# Antibody Fv variants against a bacterial RHS repeat protein

The target is a bacterial RHS repeat protein: MIYTRQRKRTQLPGGYFHLQEERSKTRVSGYGHGDHIKLKDEYGNIWRGSATRNPDNSVAYRFRDGQGRTLTGVSDNVAVTLRDEKGNTWKGVVD

The starting Fv, with its heavy (HC) and light (LC) chains each numbered sequentially, is: VH: QVQLVQSGAEVKKPGASVKVSCKASGYTFTFNTMHWVRQAPGQGLEWMGYISPNVAYTKYNEKFKGKATMTSDTSASTAYMELSSLRSDDTAVYYCARYEMSGRAFEYWGQGTTVTVSS VL: DIVMTQSPSTLSASVGDRVTITCKASQSINNWLAWYQQKPGKAPKLLISDATKLQSGVPSRFSGSGSGTEFTLTISSLQPDDFATYFCQQLYSKPFTFGQGTKLEIK

Predicted structure:
Amino acid sequence: MIYTRQRKRTQLPGGYFHLQEERSKTRVSGYGHGDHIKLKDEYGNIWRGSATRNPDNSVAYRFRDGQGRTLTGVSDNVAVTLRDEKGNTWKGVVD
Amino acid sequence: QVQLVQSGAEVKKPGASVKVSCKASGYTFTFNTMHWVRQAPGQGLEWMGYISPNVAYTKYNEKFKGKATMTSDTSASTAYMELSSLRSDDTAVYYCARYEMSGRAFEYWGQGTTVTVSS
Amino acid sequence: DIVMTQSPSTLSASVGDRVTITCKASQSINNWLAWYQQKPGKAPKLLISDATKLQSGVPSRFSGSGSGTEFTLTISSLQPDDFATYFCQQLYSKPFTFGQGTKLEIK
């Protein structure tokens, strides 16, 4: 096994989230990085989750609410697409 | 078919402002970010920033903060870019372009709007 | 900002030639690179996305290769319609910078 000391420190993935579910038009926003991301929709529902940086520099997300619903998906440096367990699509941005 | 149709050419004096429009058709306007790119005469392309119409969010290239203002009107499926305090070096062709995450590129472009700033 | 450097800036070639245009990034951009063709008075036209993926309707004589920091656009047998300016663009990190362009001219 070969180790190198030249690895650059990686900024934790995340930022400011601005998302909308495409059918209901429900907006959700929030903030966080790494394992500490919190989103809140306009009805007060809270989603907590994490972000993991993939080798290709895209970011994978996993969120859950208090009832066990999940949102999963990916972002690049512009767009976020997440899918819930009912098959609904949530789109927006992470900055 | 996706189309982006921009407003016509503008001739302006220094100090004025201009607002360029980009009307989208052939897709649901709120599903994609709309980006703006400029091309000065005889020069290359510069990315200026984007607007996300569904969440009313904008991100600017730092170079154009304070110069450009990007807005949209979802009911008209139209994106706008306003340039303020025009100078002669703002003379350029300005394009709108739709971002596609699946390809990570700009597949659809407007025809361009020429803004000429001269005394 | 990630600097995209194209070479050559101008390339003279004849119909039927094989031509190669290179784009170098100042840091790794994985494969998040697009190639565009632009003719005078026209908007850029997307040729290739993700470094190697040919867009629908683009002739197969166009191909892209590379990853990381060095990328190549190749036209295997130049046609009259191919005389234009070509740009690369990285979509890895904002601002999404373009190369300075390569003008492909008839010899």

All structures here are predicted, and every outcome is computed from their interfaces rather than measured.

## 1. HC N54T

The first design carries HC N54T in CDR-H2 and scores far below the starting Fv, which remains the baseline. The asparagine hydrogen bonds to the backbone of target K91, whereas the threonine variant cannot be placed reliably on the target. Threonine branches closer to the main chain and lacks the amide, so it may be unable to reproduce that bond.

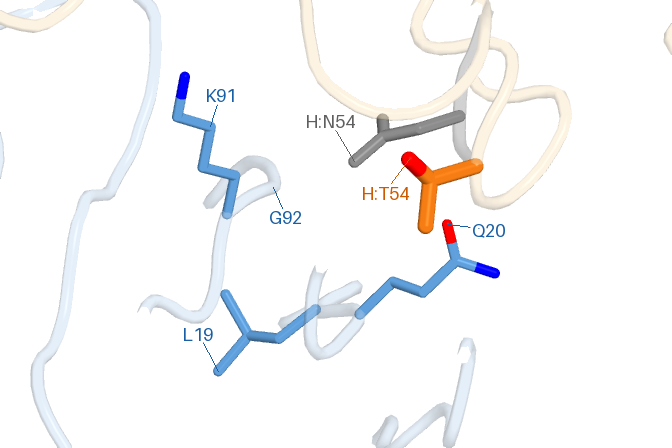
HC N54T beside target L19, Q20, K91 and G92, with the old side chain gray, the new one orange and target residues blue. The close-ups each come from a single predicted structure, whose polar contacts are dashed; the text counts only contacts that most of the models share.

## 2. LC Y92G

With LC Y92G in CDR-L3, the modelled interaction gets stronger, and this design becomes the baseline. The tyrosine's packing and hydrogen bond with target N57 disappear, but the backbone at this position still bonds to target N77. That residue also gains packing from LC W32 and a hydrogen bond from the LC L91 backbone. Removing the ring may let the light chain settle more closely around it.

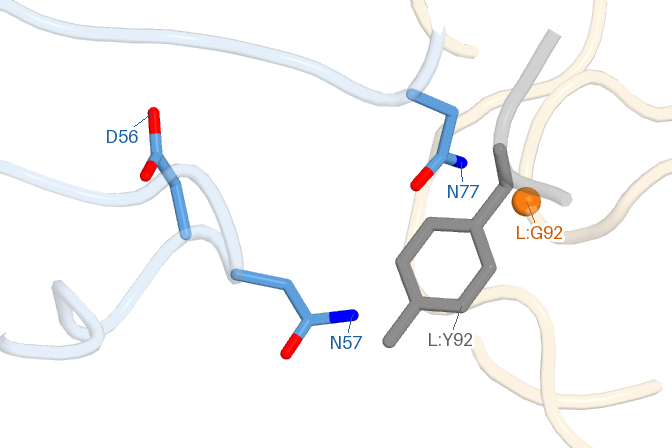
LC Y92G with target D56, N57 and N77.

## 3. HC N54E

HC N54E in CDR-H2 scores below the baseline and is set aside. In the baseline, the asparagine bonds to the target K91 backbone, while its own backbone bonds to target R27. Glutamate merely grazes target Q20 and K91. Its side chain is longer and cannot donate a hydrogen bond, which probably makes it a poor substitute here.

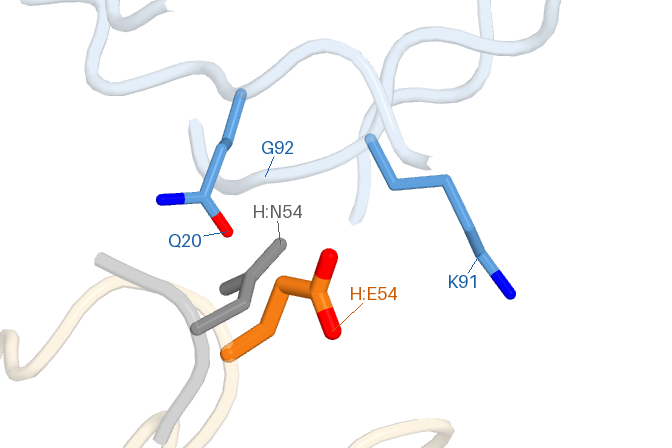
HC N54E near target Q20, K91 and G92.

## 4. HC M101N

In CDR-H3, HC M101N makes the modelled interaction much weaker, so methionine stays. It lies against target V74, S75, D76 and A79, while the asparagine design yields no dependable arrangement of the complex. A long, flexible, nonpolar side chain seems to suit this partly hydrophobic stretch better than a short amide that is costly to remove from water.

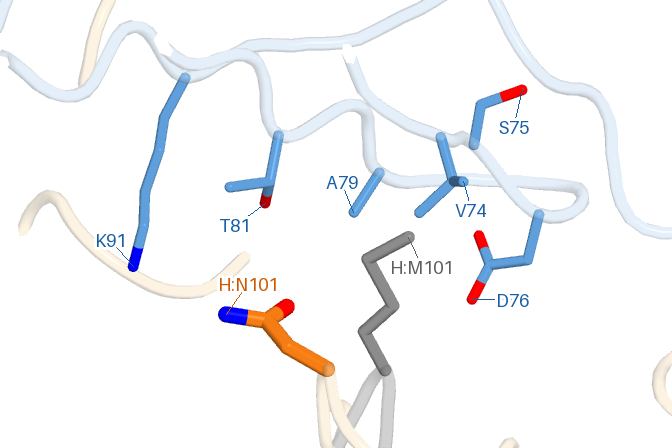
HC M101N overlaid on the baseline pose, with target V74, S75, D76, A79, T81 and K91.

## 5. LC N30Y

The CDR-L1 edit LC N30Y scores above the baseline and is carried forward. Asparagine only brushes target D56 and N57, whereas tyrosine packs against both. The larger ring plausibly spans a gap to this target loop, offering a broad surface on which even polar residues can rest.

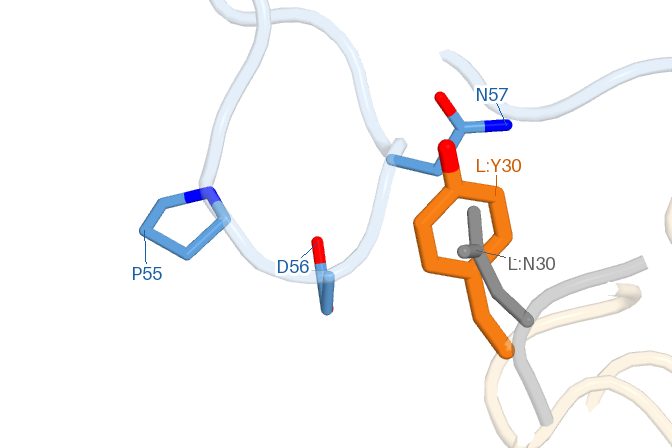
LC N30Y next to target P55, D56 and N57.

## 6. HC Y99R

The design with HC Y99R in CDR-H3 falls far below the baseline and is dropped. Tyrosine hydrogen bonds to target D76 and packs against both D76 and V78. Arginine could in principle pair with the aspartate, but its complex is too uncertain for contacts to be assigned. The result suggests that a complementary charge cannot replace a rigid ring with a well-placed hydroxyl.

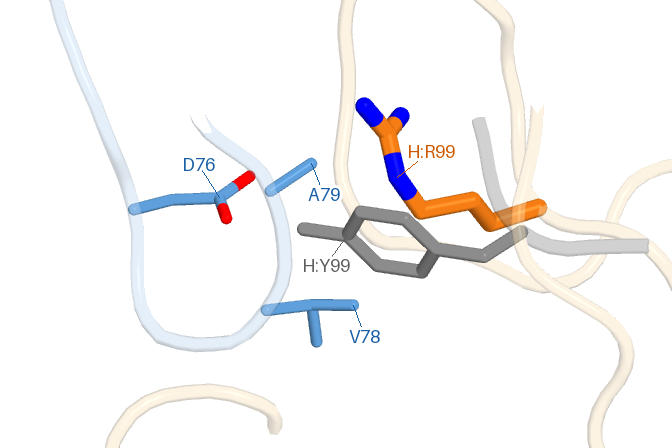
HC Y99R superimposed on the baseline pose, with target D76, V78 and A79.

## 7. HC Y50F

HC Y50F in CDR-H2 strengthens the modelled interaction and joins the baseline. Both rings contact target V78 and V93, and phenylalanine may suit these valines because it brings no hydroxyl to a nonpolar patch. Elsewhere, HC M101 reaches target V80, HC R104 trades packing against target D76 for a salt bridge with target D56, and LC W32 loses contact with target N57. These shifts may also contribute.

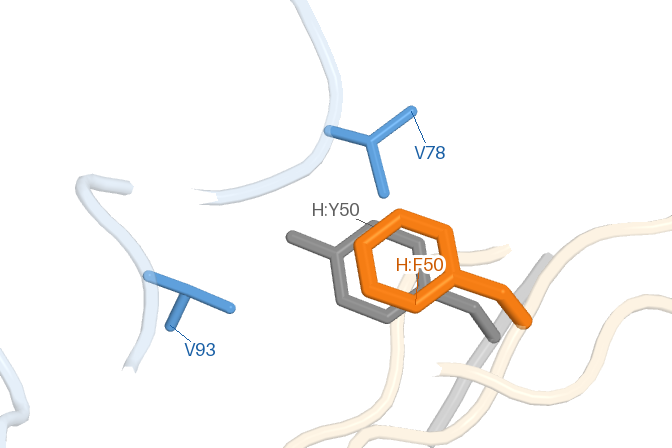
HC Y50F against target V78 and V93.

## 8. HC H35N

After HC H35N in CDR-H1, the modelled interaction is far weaker, and the baseline keeps histidine. The imidazole ring rests against target V78, while asparagine makes no persistent contact with the target. The smaller side chain probably leaves a gap among the binder residues that enclose this valine.

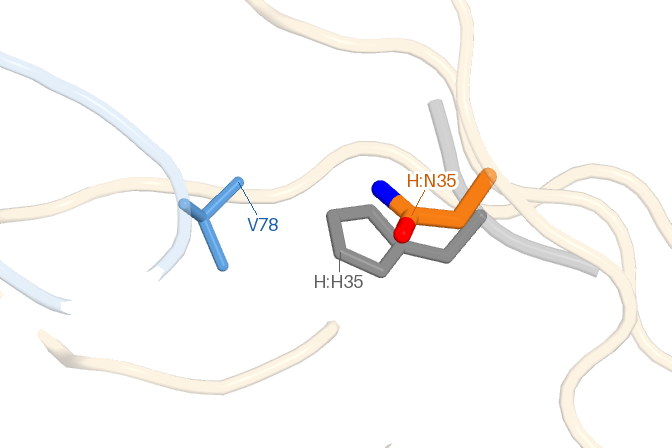
HC H35N with target V78.

## 9. HC V55I

HC V55I, in CDR-H2, scores below the baseline and is not retained. Valine fits against target H18, L19 and G92. Isoleucine keeps H18 but exchanges the others for target V93, and nearby HC Y57 loses its own packing on H18. Even one extra carbon appears to disturb the fit.

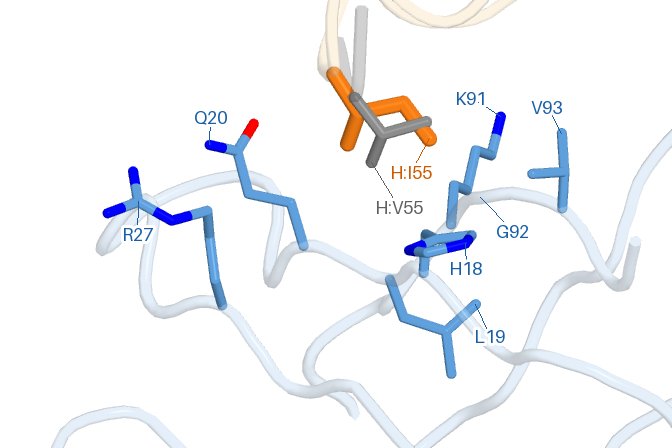
HC V55I among target H18, L19, Q20, R27, K91, G92 and V93.

## 10. HC N54Q

The modelled interaction weakens with HC N54Q in CDR-H2, leaving the baseline unchanged. Glutamine hydrogen bonds to target Q20 and lies against target K91, but the bond to the K91 backbone is gone. HC M101 also loses contact with target V80. Since threonine, glutamate and glutamine all fall short, this position seems to need the amide at asparagine's particular reach.

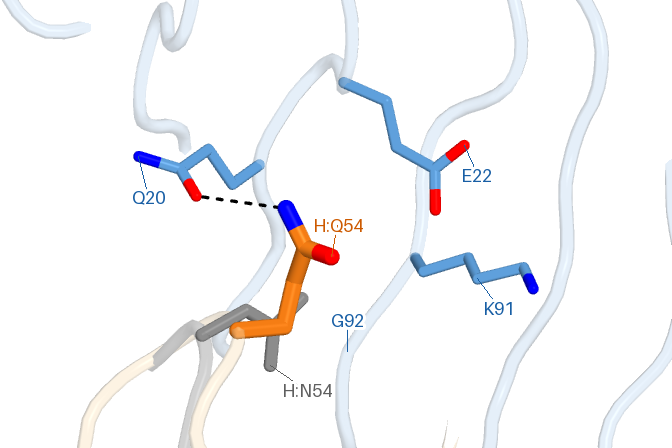
HC N54Q beside target Q20, E22, K91 and G92.

## 11. LC K94S

LC K94S in CDR-L3 puts the design far below the baseline, so lysine is kept. Lysine donates a hydrogen bond to the backbone of target N77, whereas with serine the Fv has no reliable placement. Serine is probably too short to make the same bond, although the loss of positive charge could also matter near this acidic part of the target.

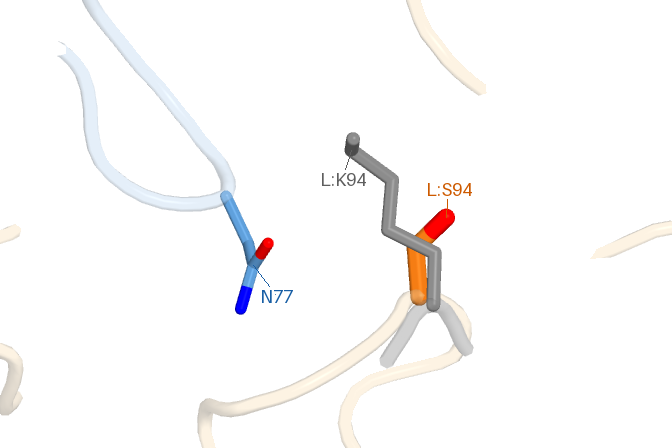
LC K94S laid over the baseline pose, with target N77.

## 12. HC F31S

The design carrying HC F31S in CDR-H1 scores above the baseline and replaces it. Phenylalanine packs against target E22, whereas serine hydrogen bonds to it. The bond from this position's backbone to target K91 persists. A small hydroxyl donor is likely a better partner for the carboxylate than a hydrophobic ring.

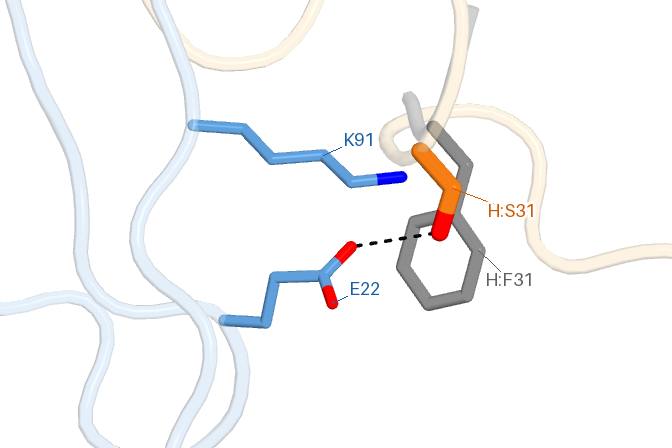
HC F31S with target E22 and K91.

## 13. HC V55Y

With HC V55Y in CDR-H2, the modelled interaction becomes much weaker, and valine remains. Tyrosine still contacts target H18 and L19 and adds a hydrogen bond to the L19 backbone, but it loses target G92. HC N54 switches its bond from the target K91 backbone to target Q20, while HC R104 gains packing on target D76. As with isoleucine, added bulk seems to upset the loop's fit, here outweighing the new contacts.

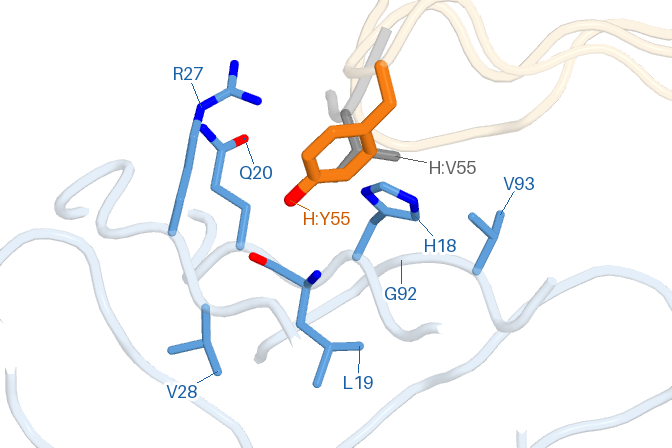
HC V55Y amid target H18, L19, Q20, R27, V28, G92 and V93.

## 14. HC S31D

HC S31D in CDR-H1 scores below the baseline and is discarded. Serine's hydrogen bond to target E22 is lost, as is its backbone bond to target K91. Aspartate instead places a negative charge close to E22, making repulsion a likely cause. LC W32 regains contact with target N57, evidently without making up the difference.

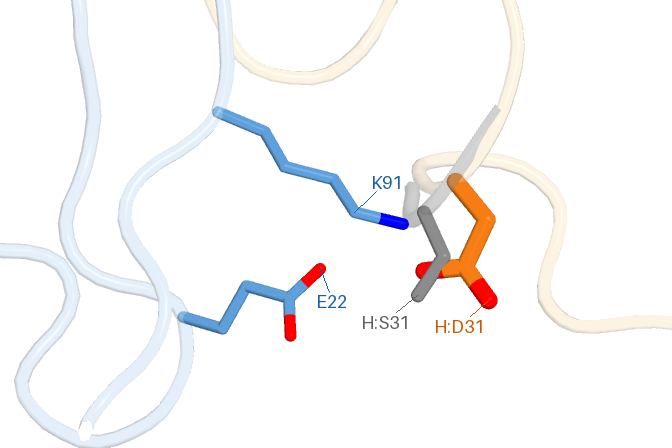
HC S31D near target E22 and K91.

## 15. LC L91I

LC L91I in CDR-L3 scores about level with the baseline, which retains leucine. Both residues hydrogen bond to target N77 through their backbone, and in the isoleucine design LC W32 also touches target N57. A contact made by the main chain plausibly tolerates an exchange between such similar side chains.

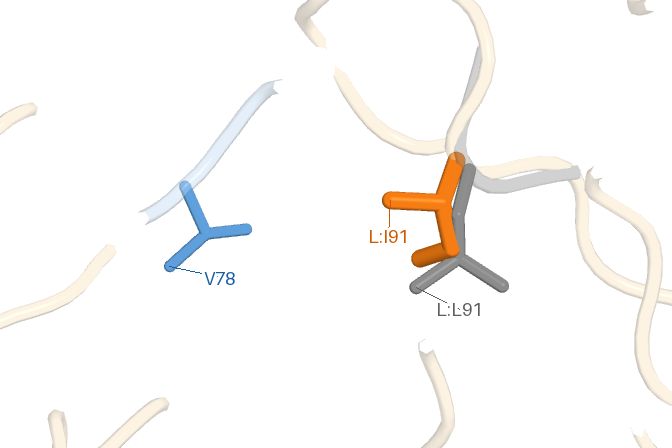
LC L91I with target V78.

## The final design and what the predictions favor

The best design is design 12, which combines LC Y92G, LC N30Y, HC Y50F and HC F31S. It scores far above the starting Fv, and its interface is predicted with confidence.

Its sequence is: VH: QVQLVQSGAEVKKPGASVKVSCKASGYTFTSNTMHWVRQAPGQGLEWMGFISPNVAYTKYNEKFKGKATMTSDTSASTAYMELSSLRSDDTAVYYCARYEMSGRAFEYWGQGTTVTVSS VL: DIVMTQSPSTLSASVGDRVTITCKASQSIYNWLAWYQQKPGKAPKLLISDATKLQSGVPSRFSGSGSGTEFTLTISSLQPDDFATYFCQQLGSKPFTFGQGTKLEIK

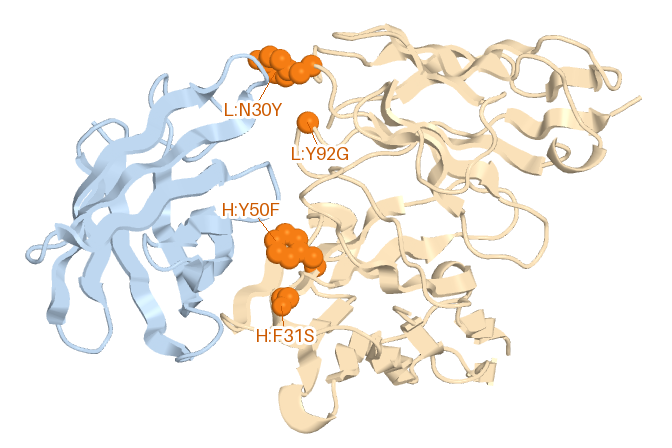
The whole final complex, with the target pale blue, the binder pale orange and side chains that differ from the start as orange spheres.

The predictions favor a binder that closely surrounds the target segment from V74 to V80. HC T33, H35, F50 and Y99, together with LC F96, enclose target V78. Among the residues compared, histidine is preferred at HC 35, a ring without a hydroxyl at HC 50, and a tyrosine that bonds to target D76 at HC 99. Alongside them, HC 101 favors the long, nonpolar methionine.

On the light chain, target N77 is held by the backbones of LC 91 and 92 and by the long side chain of LC K94. Glycine suits LC 92, and either leucine or isoleucine serves at LC 91. The neighboring target loop at D56 and N57 favors a tyrosine at LC 30, with HC R104 supplying a countercharge to D56.

Elsewhere, the favored side chains are compact: serine at HC 31 for target E22, asparagine at HC 54 for the target K91 backbone, and valine at HC 55 against target H18, L19 and G92. The predictions argue against a negative charge beside target E22, extra length or bulk at HC 54 and 55, arginine at HC 99, and short polar replacements at HC 35, HC 101 or LC 94.